# Substitutions in a minibinder against S-adenosylmethionine decarboxylase proenzyme

Our target is a bacterial S-adenosylmethionine decarboxylase proenzyme.

The target sequence: MKNKICGLHLVLELKGCPFSILDNEEIIKQAIKQASQQSMSTLLSLTSHKFHPMGVTALGLLAESHISIHTWPELGYAAVDVFTCGEFSDPQKACEFLVEFLQAEDYDLITLPRGNKVKKEKIYNKLHEEYEPCQVAN

The starting binder: QERPLTPAEARRLLREIAAELRREGGYDAWALILEVVANSKDLVQRDARRARNRYRRHRAGEPLFSSQ

Backbone model:
Amino acid sequence: MKNKICGLHLVLELKGCPFSILDNEEIIKQAIKQASQQSMSTLLSLTSHKFHPMGVTALGLLAESHISIHTWPELGYAAVDVFTCGEFSDPQKACEFLVEFLQAEDYDLITLPRGNKVKKEKIYNKLHEEYEPCQVAN
Amino acid sequence: QERPLTPAEARRLLREIAAELRREGGYDAWALILEVVANSKDLVQRDARRARNRYRRHRAGEPLFSSQ
């Protein structure tokens, strides 16, 4: 088949989340556990790290790919990746759950189809076309 | 039509709902988030009202989160 989409990669920006939620390693781990269930995905392993003075990174390995969350509690911000390749997985539901569970006031969501014949414009090329760097760079 | 909660009332309500969820079983993740919010210095009243509304719907047979 010419158009082989191998998976959907959802890039989720969570904004306005409470500091106490984003700075809690156990909550972020539970967020991944619950999000994997919402997406009908199978969570194989989960690892996390609590940074000092604040912040959490957590990575969930799924049979269908992964969910990752990185938090900046001082900004009320979390960077989330939900990538699933399973026929029955629904990464959109994982993202909708995370918005509610982590109590975001606002969010941005980008959906990227993934596959060897799926074209995506490189971010650098897009910034180069729309961005004029300062004169420090000759 | 409910009156606003004091911060102390809001924290007690969050802890009460969390305790109920832990007794029911299967809701430990949501109970954890309510406990963390109750112990935080952040605005607790909005979170307590949100949790109460969700718990009331849960008791009526609805999912805890709209995304469920």
């Amino acid at each position: 088949m010419k158009n082989k989409i191998c998976g959907l990669h959802l890039v989720l920006e969570l904004k306005g989340c409470p500091f106490s939620i984003l700075d809690n390693e156990e909550i972020i781990k539970q967020a991944i556990k619950q999000a994997s269930q919402q997406s009908m995905s199978t969570l194989l392993s989960l690892t996390s790290h609590k940074f000092h003075p604040m912040g959490v990174t957590a990575l969930g390995l799924l049979a269908e790919s992964h969910i990752s969350i990185h938090t900046w509690p001082e900004l009320g911000y979390a960077a989330v990746d939900v990538f699933t390749c399973g026929e029955f997985s629904d990464p959109q539901k994982a993202c909708e759950f995370l918005v509610e569970f982590l109590q975001a006031e606002d969010y941005d969501l980008i959906t990227l189809p993934r596959g060897n014949k799926v074209k995506k414009e490189k971010i650098y090329n897009k910034l180069h076309e729309e961005y004029e760097p300062c004169q420090v760079a000759n | 039509q409910e009156r606003p909660l004091t911060p102390a009332e809001a924290r007690r309500l969050l802890r009460e709902i969390a305790a109920e969820l832990r007794r029911e079983g299967g809701y430990d993740a949501w109970a954890l988030i309510l406990e963390v919010v109750a112990n935080s210095k952040d605005l607790v009243q909005r979170d307590a009202r949100r949790a109460r509304n969700r718990y009331r719907r849960h008791r009526a047979g609805e999912p805890l989160f709209s995304s469920q």

Every structure here is computed, and every statement about binding is inferred from those predictions, with nothing measured.

## Trial 1: p.Ile33Ala

Put simply, p.Ile33Ala is predicted to make this binder stick less tightly. Ile33, in the binder's second helix, rests against a hydrophobic patch formed by the target's Ile21, Ile27 and Phe101. With alanine, the complex cannot be modeled confidently. A lone methyl group is probably too small to cover that patch, and we keep the starting design.

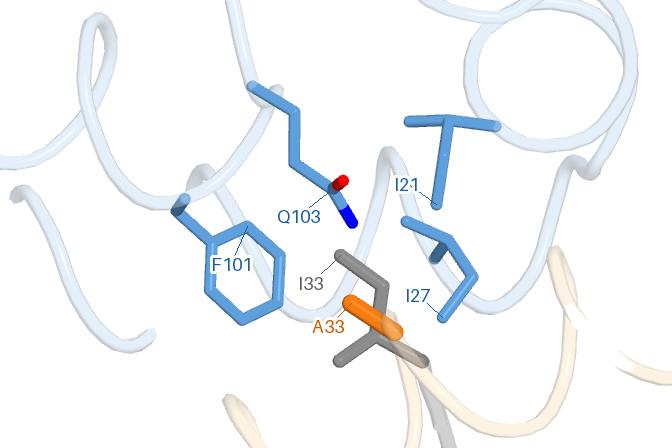
Here is p.Ile33Ala near target Ile21, Ile27 and Phe101, with the old side chain gray, the new one orange and the target's residues blue. Each close-up shows one of several predicted models, with close polar atoms joined by dashes; the text counts only contacts that most of the models share.

## Trial 2: p.Ile33Tyr/p.Arg54Lys

If we introduce p.Ile33Tyr/p.Arg54Lys, predicted binding weakens sharply. Tyrosine brings a bulky ring to that same patch, while lysine replaces a third-helix arginine that only grazes target Glu100. No reliable pose emerges. We might suspect crowding by the ring, but this trial cannot separate the substitutions, and we keep neither.

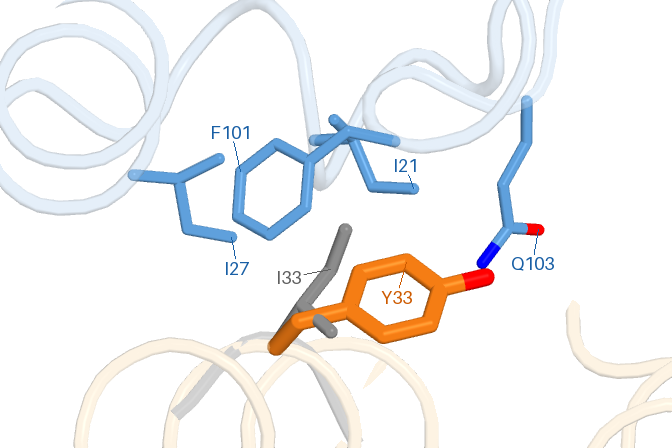
This view shows p.Ile33Tyr, laid onto the earlier design's pose, beside target Ile21, Ile27 and Phe101.

## Trial 3: p.Ser67Gly

With p.Ser67Gly, modeled engagement of the target persists essentially unchanged. Ser67, in the binder's tail, lies against target Glu96 and makes a backbone hydrogen bond to Glu100. Glycine holds no steady contact, so those interactions seem to contribute little. Serine stays.

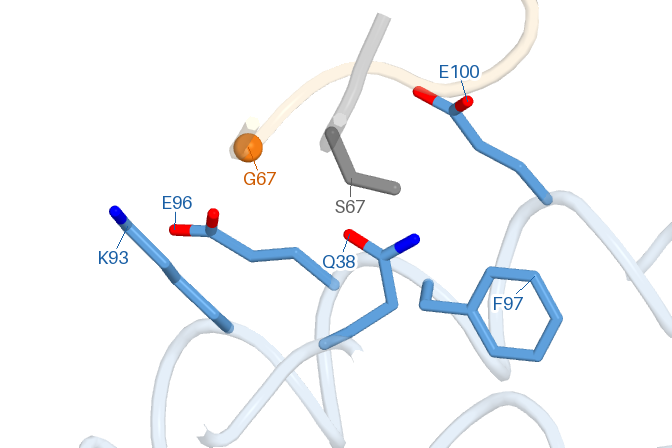
We see p.Ser67Gly with nearby target residues, including Glu96 and Glu100.

## Trial 4: p.Ile33Trp

What we model next is p.Ile33Trp, and it appears to impair binding severely. The isoleucine's fit against target Ile21, Ile27 and Phe101 gives way to an uncertain pose. Tryptophan is hydrophobic too, so the likely problem is finding room for its large, rigid rings. We retain isoleucine.

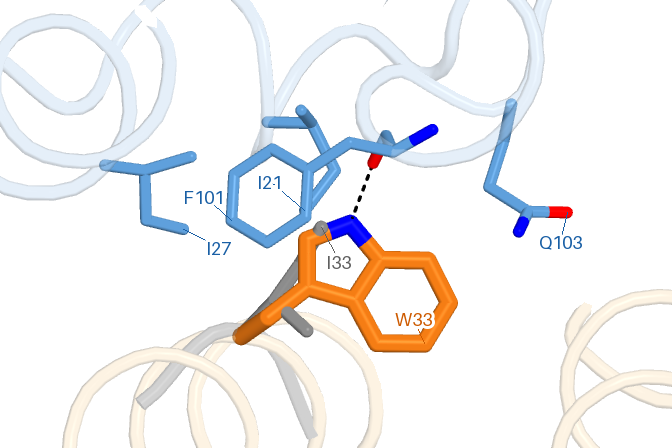
Here p.Ile33Trp is drawn beside target Ile21, Ile27 and Phe101.

## Trial 5: p.Arg46Ile

Carrying p.Arg46Ile, the binder is expected to attach less firmly. From the binder's third helix, Arg46 forms a salt bridge with Glu105 on a target strand. Isoleucine has neither the charge nor the reach for that, which may be why the variant finds no convincing placement. Arginine stays.

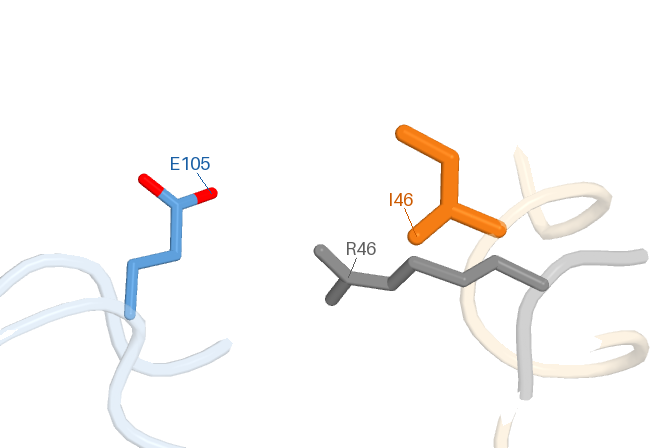
This close-up shows p.Arg46Ile and target Glu105.

## Trial 6: p.Arg54Pro

Relative to the best design so far, p.Arg54Pro seems to strongly disfavor complex formation in the model. The binder's Arg54 only brushes target Glu100, yet with proline the whole pose becomes uncertain. Proline lacks the backbone hydrogen that a helix needs, so it may be disrupting the third helix itself. We leave it out.

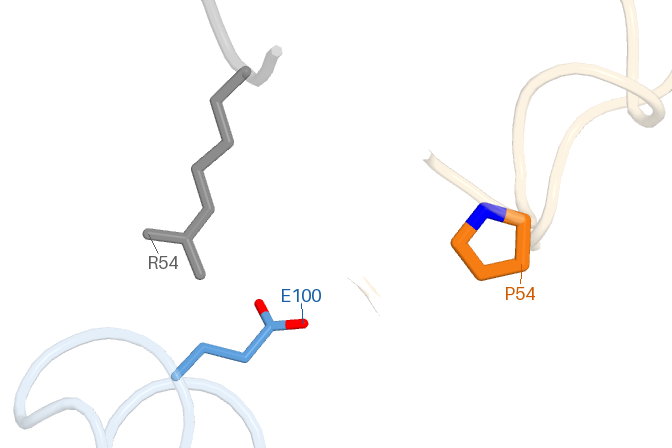
We see p.Arg54Pro, laid onto the earlier design's pose, near target Glu100.

## Trial 7: p.Ser66Ala

Put simply, p.Ser66Ala leaves the binder predicted to stick much as before. Ser66, in the tail, hydrogen-bonds to target Glu100 through its backbone and side chain. Alanine scarcely reaches that glutamate, while the binder's Val36 picks up contact with target Asn24. Either the new contact compensates or the tail's bonds are worth little. We stay with the starting design.

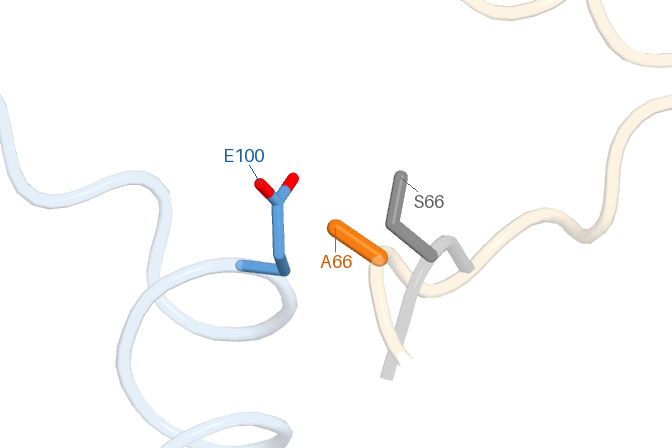
Here is p.Ser66Ala next to target Glu100.

## Trial 8: p.Leu43Asn

If we introduce p.Leu43Asn, predicted binding improves. Position 43 lies in the loop leading into the binder's third helix, and neither residue touches the target consistently, so contacts do not explain the gain. Asparagine may simply suit that turn better. This becomes the best design so far.

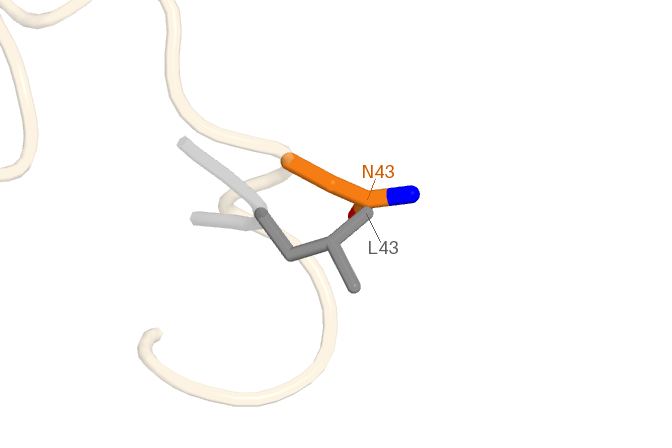
This view shows p.Leu43Asn, with no target residue close enough to draw.

## Trial 9: p.Asp42Asn

With p.Asp42Asn, modeled engagement of the target wanes. Asp42, in the same binder loop, hydrogen-bonds to target Ser20, whereas asparagine makes no lasting contact. The side chains are similar in shape, which suggests that the charged carboxylate, a stronger hydrogen-bond acceptor, is what counts. We keep aspartate.

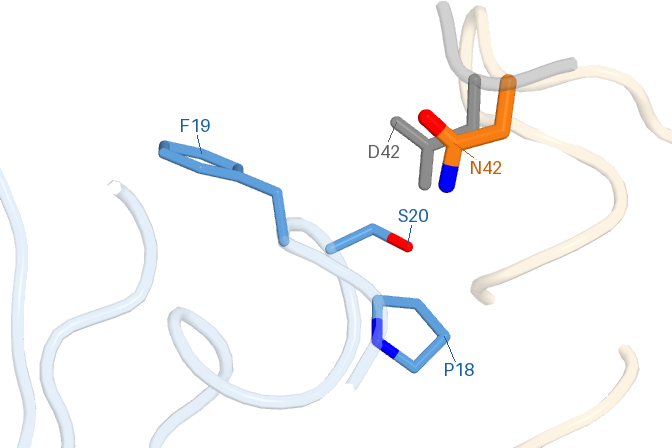
We see p.Asp42Asn beside target Pro18, Phe19 and Ser20.

## Trial 10: p.Val37Ala

What we model now is p.Val37Ala, and it appears to impair binding. Val37, on the binder's second helix, leans on target Ile21, and alanine seems too short to do so. The tail also shifts: Ser66 gains a hydrogen bond to target Gln34 but loses its backbone bond to Glu100, while the binder's Phe65 and Ser67 leave target Phe97 and Glu96, respectively. Valine stays.

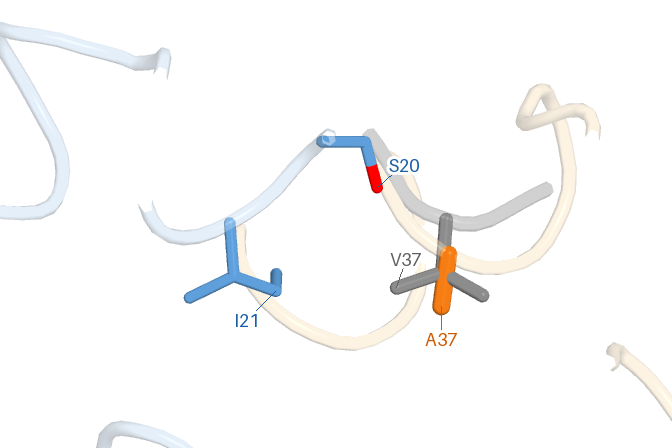
Here p.Val37Ala is drawn with target Ser20 and Ile21.

## Trial 11: p.Arg50Met

Carrying p.Arg50Met, the binder is expected to attach less firmly. Arg50, in the third helix, only skims the target's loop at Gln103 and Ala104, and methionine has no steady contact. Such a light touch hardly explains the loss, though removing a positive charge near target Glu100 and Glu105 could matter. We retain arginine.

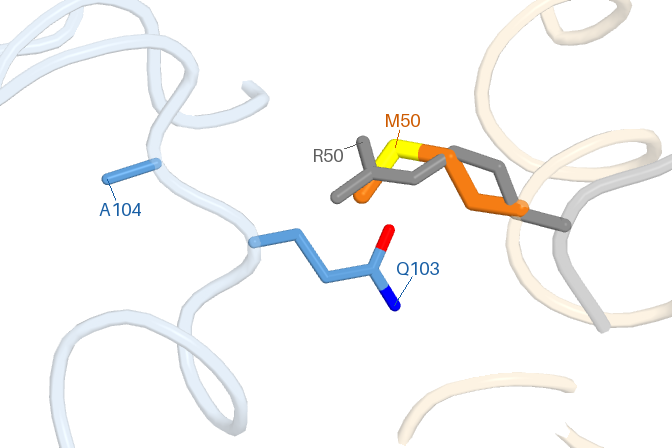
This close-up shows p.Arg50Met near target Gln103 and Ala104.

## Trial 12: p.Phe65Leu

Relative to the best design so far, p.Phe65Leu seems to disfavor the modeled complex. In the current model, Phe65 in the binder's tail rests on target Phe97. Leucine touches both Phe97 and Phe101, and the binder's Arg50 gains a hydrogen bond to the backbone of target Ala104, but Ser66 loses its backbone bond to target Glu100. An aromatic ring may seat the tail better, so added contacts need not mean a better fit. Phenylalanine stays.

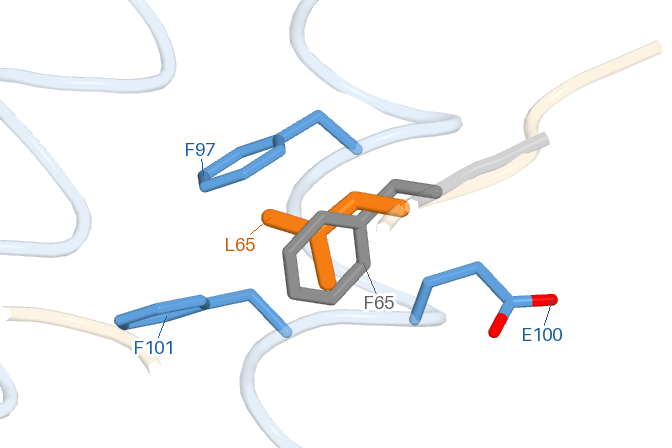
We see p.Phe65Leu against target Phe97, Glu100 and Phe101.

## Trial 13: p.Trp30Tyr

Put simply, p.Trp30Tyr is predicted to make the binder stick more tightly. Trp30, in the second helix, just grazes target Phe101, and tyrosine lightly touches both Phe101 and Gln103. These contacts explain little, but a smaller ring with a polar tip may suit this edge of the patch. We carry Tyr30 forward alongside Asn43.

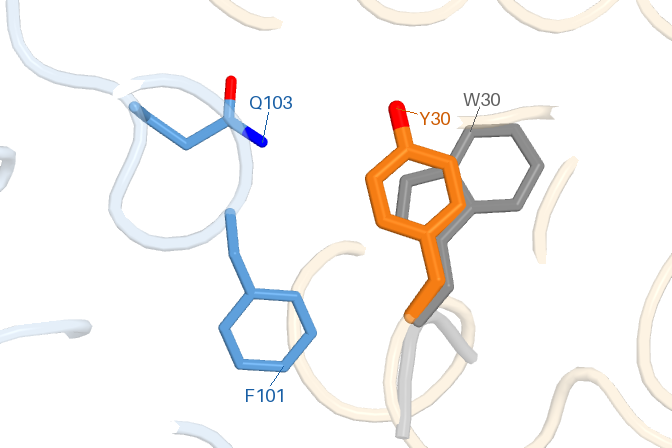
Here is p.Trp30Tyr beside target Phe101 and Gln103.

## Trial 14: p.Arg46Lys/p.Gln68Lys

If we introduce p.Arg46Lys/p.Gln68Lys, predicted binding weakens. The binder's Arg46 now lies along target Glu105, forms a salt bridge with it, and hydrogen-bonds to the backbone of Gln103. Lysine keeps only the salt bridge, and the binder's Arg50 also loses a bond to that backbone. At the binder's tip, Gln68 brushes target Gln38 and Phe97, and lysine brushes only Gln38.

Arginine's broad guanidinium group may offer more than charge, though either substitution could be responsible. We keep neither.

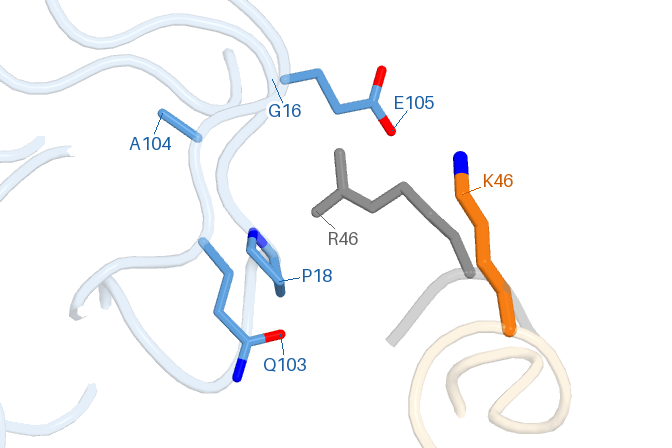
This view shows p.Arg46Lys with nearby target residues, including Gln103, Ala104 and Glu105.

## Trial 15: p.Tyr30Glu/p.Asp47Arg

With p.Tyr30Glu/p.Asp47Arg, modeled engagement wanes dramatically. Glu30 trades the tyrosine's light contact with target Gln103 for one with Gln34, leaving a charge near hydrophobic Phe101. In the binder's third helix, Asp47 hardly touches target Pro18 and Gln103, whereas arginine lies on Pro18, bonds to the Gln103 backbone and forms a salt bridge with Glu105.

The binder's Ile33 also gains contact with target Gln103, but Val36 leaves target Ile27 and Asp42 loses its hydrogen bonds to target Ser20. The new interactions may come at the cost of more valuable ones. We cannot blame either substitution alone, and both are dropped.

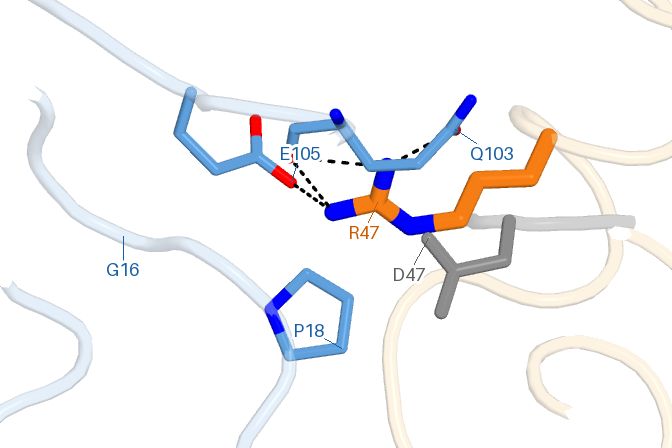
We see p.Asp47Arg near target Pro18, Gln103 and Glu105.

## Trial 16: p.Ser67Ile

What we model here is p.Ser67Ile, and it appears to impair binding. The binder's Ser67 now hydrogen-bonds to target Gln38 and lies against Glu96 and Phe97. Isoleucine instead rests on target Lys93 and Glu96. Since glycine was tolerated earlier, hydrophobic bulk among charged residues is a likelier cause than the missing hydroxyl. Serine stays.

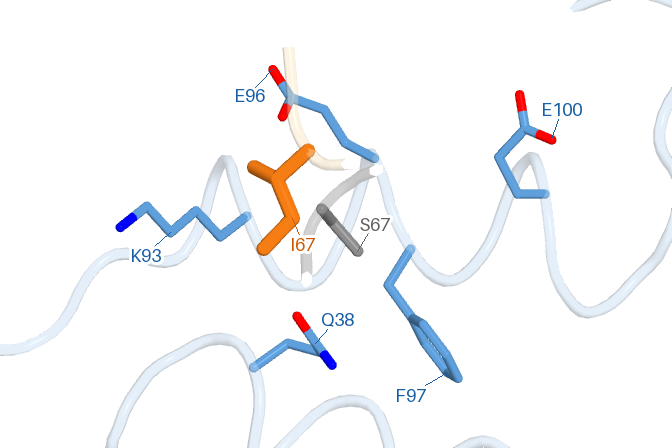
Here p.Ser67Ile is drawn among target Gln38, Lys93, Glu96 and Phe97.

## Trial 17: p.Ile33Val

Carrying p.Ile33Val, the binder is expected to attach more firmly. Valine meets the same target residues as isoleucine: Ile21, Ile27 and Phe101. Together with the earlier trials here, this suggests a snug site where alanine is too small, aromatic rings are too large, and valine fits most comfortably. Val33 joins the best design so far.

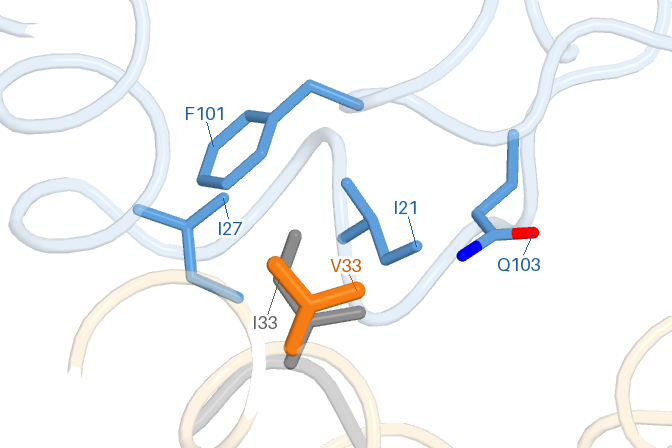
This close-up shows p.Ile33Val against target Ile21, Ile27 and Phe101.

## Trial 18: p.Ala29Ile

Relative to the best design so far, p.Ala29Ile seems to strongly disfavor the modeled complex. Ala29, in the second helix, nestles against target Gln30, Gln34 and Phe101. Isoleucine loses Gln34, and the binder's Leu32 comes away from target Glu26. The branched side chain probably wedges the helices apart, so we keep alanine.

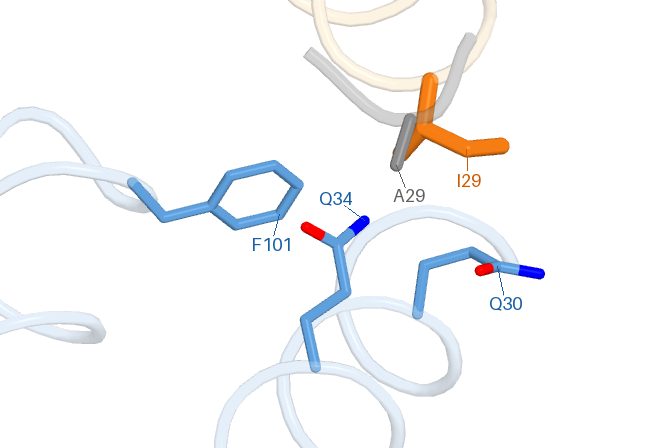
We see p.Ala29Ile beside target Gln30, Gln34 and Phe101.

## Trial 19: p.Val37Glu/p.Asp47Thr

Put simply, p.Val37Glu/p.Asp47Thr is predicted to make the binder stick more tightly. Glu37 preserves valine's contact with target Ile21 and extends to Pro18, presumably using the nonpolar stretch of its side chain. Thr47 settles against target Gln103, which aspartate only grazed. The binder's Asp42 also nestles against target Ser20, and Arg50 gains a salt bridge with target Glu100.

In the tail, Ser66 gives up its bonds to target Glu100 and Ser67 leaves target Phe97, apparently an affordable trade. We carry both substitutions forward without knowing how the credit divides.

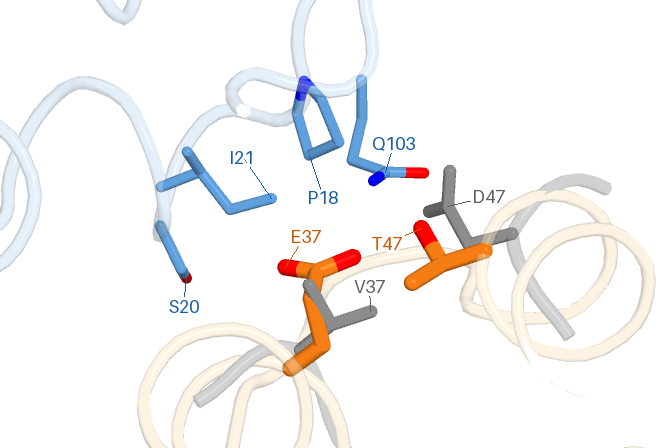
Here is p.Val37Glu/p.Asp47Thr with target Pro18, Ser20, Ile21 and Gln103.

## The resulting binder

The best design overall carries p.Trp30Tyr/p.Ile33Val/p.Val37Glu/p.Leu43Asn/p.Asp47Thr. Its interface is modeled confidently, and its predicted binding is far better than that of the starting design.

Its sequence: QERPLTPAEARRLLREIAAELRREGGYDAYALVLEVEANSKDNVQRTARRARNRYRRHRAGEPLFSSQ

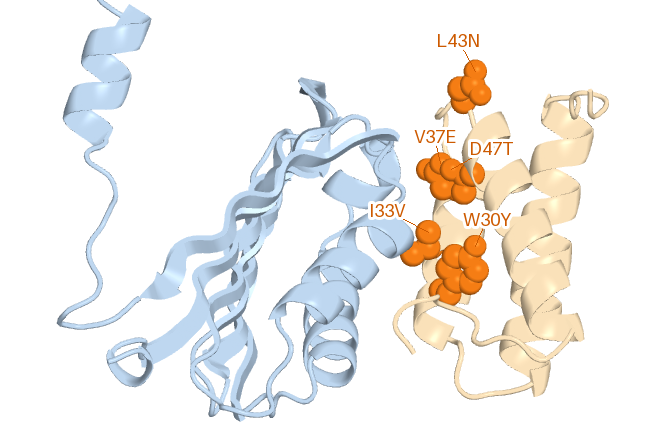
The whole final complex shows the target in pale blue and the binder in pale orange, with side chains that differ from the start as orange spheres.

## What this target wants from a binder

The predictions favor a binder helix fitted closely over the target's Ile21, Ile27 and Phe101. That means a small alanine at binder position 29 and a compact valine at 33, with Leu32 and Val36 covering target Ile27. Position 37 seems to need enough length to reach target Ile21, and tyrosine is preferred to tryptophan at 30.

Around that core, they favor the binder's Asp42 bonding to target Ser20, with asparagine next door at 43. The binder's Arg46 and Arg50 engage the target's backbone around Gln103 and Ala104 and its acidic Glu105 and Glu100, with Arg54 also pairing with Glu100. Thr47 fits against target Gln103, though it was only tried together with Glu37. In the tail, the models prefer an aromatic Phe65 on target Phe97, while the serine at 66 or 67 appears dispensable.

What the predictions disfavor in the binder is bulk at 29 or 67, aromatic rings at 33, alanine at 33 or 37, removing the charge at 42, 46 or 50, and proline within the third helix.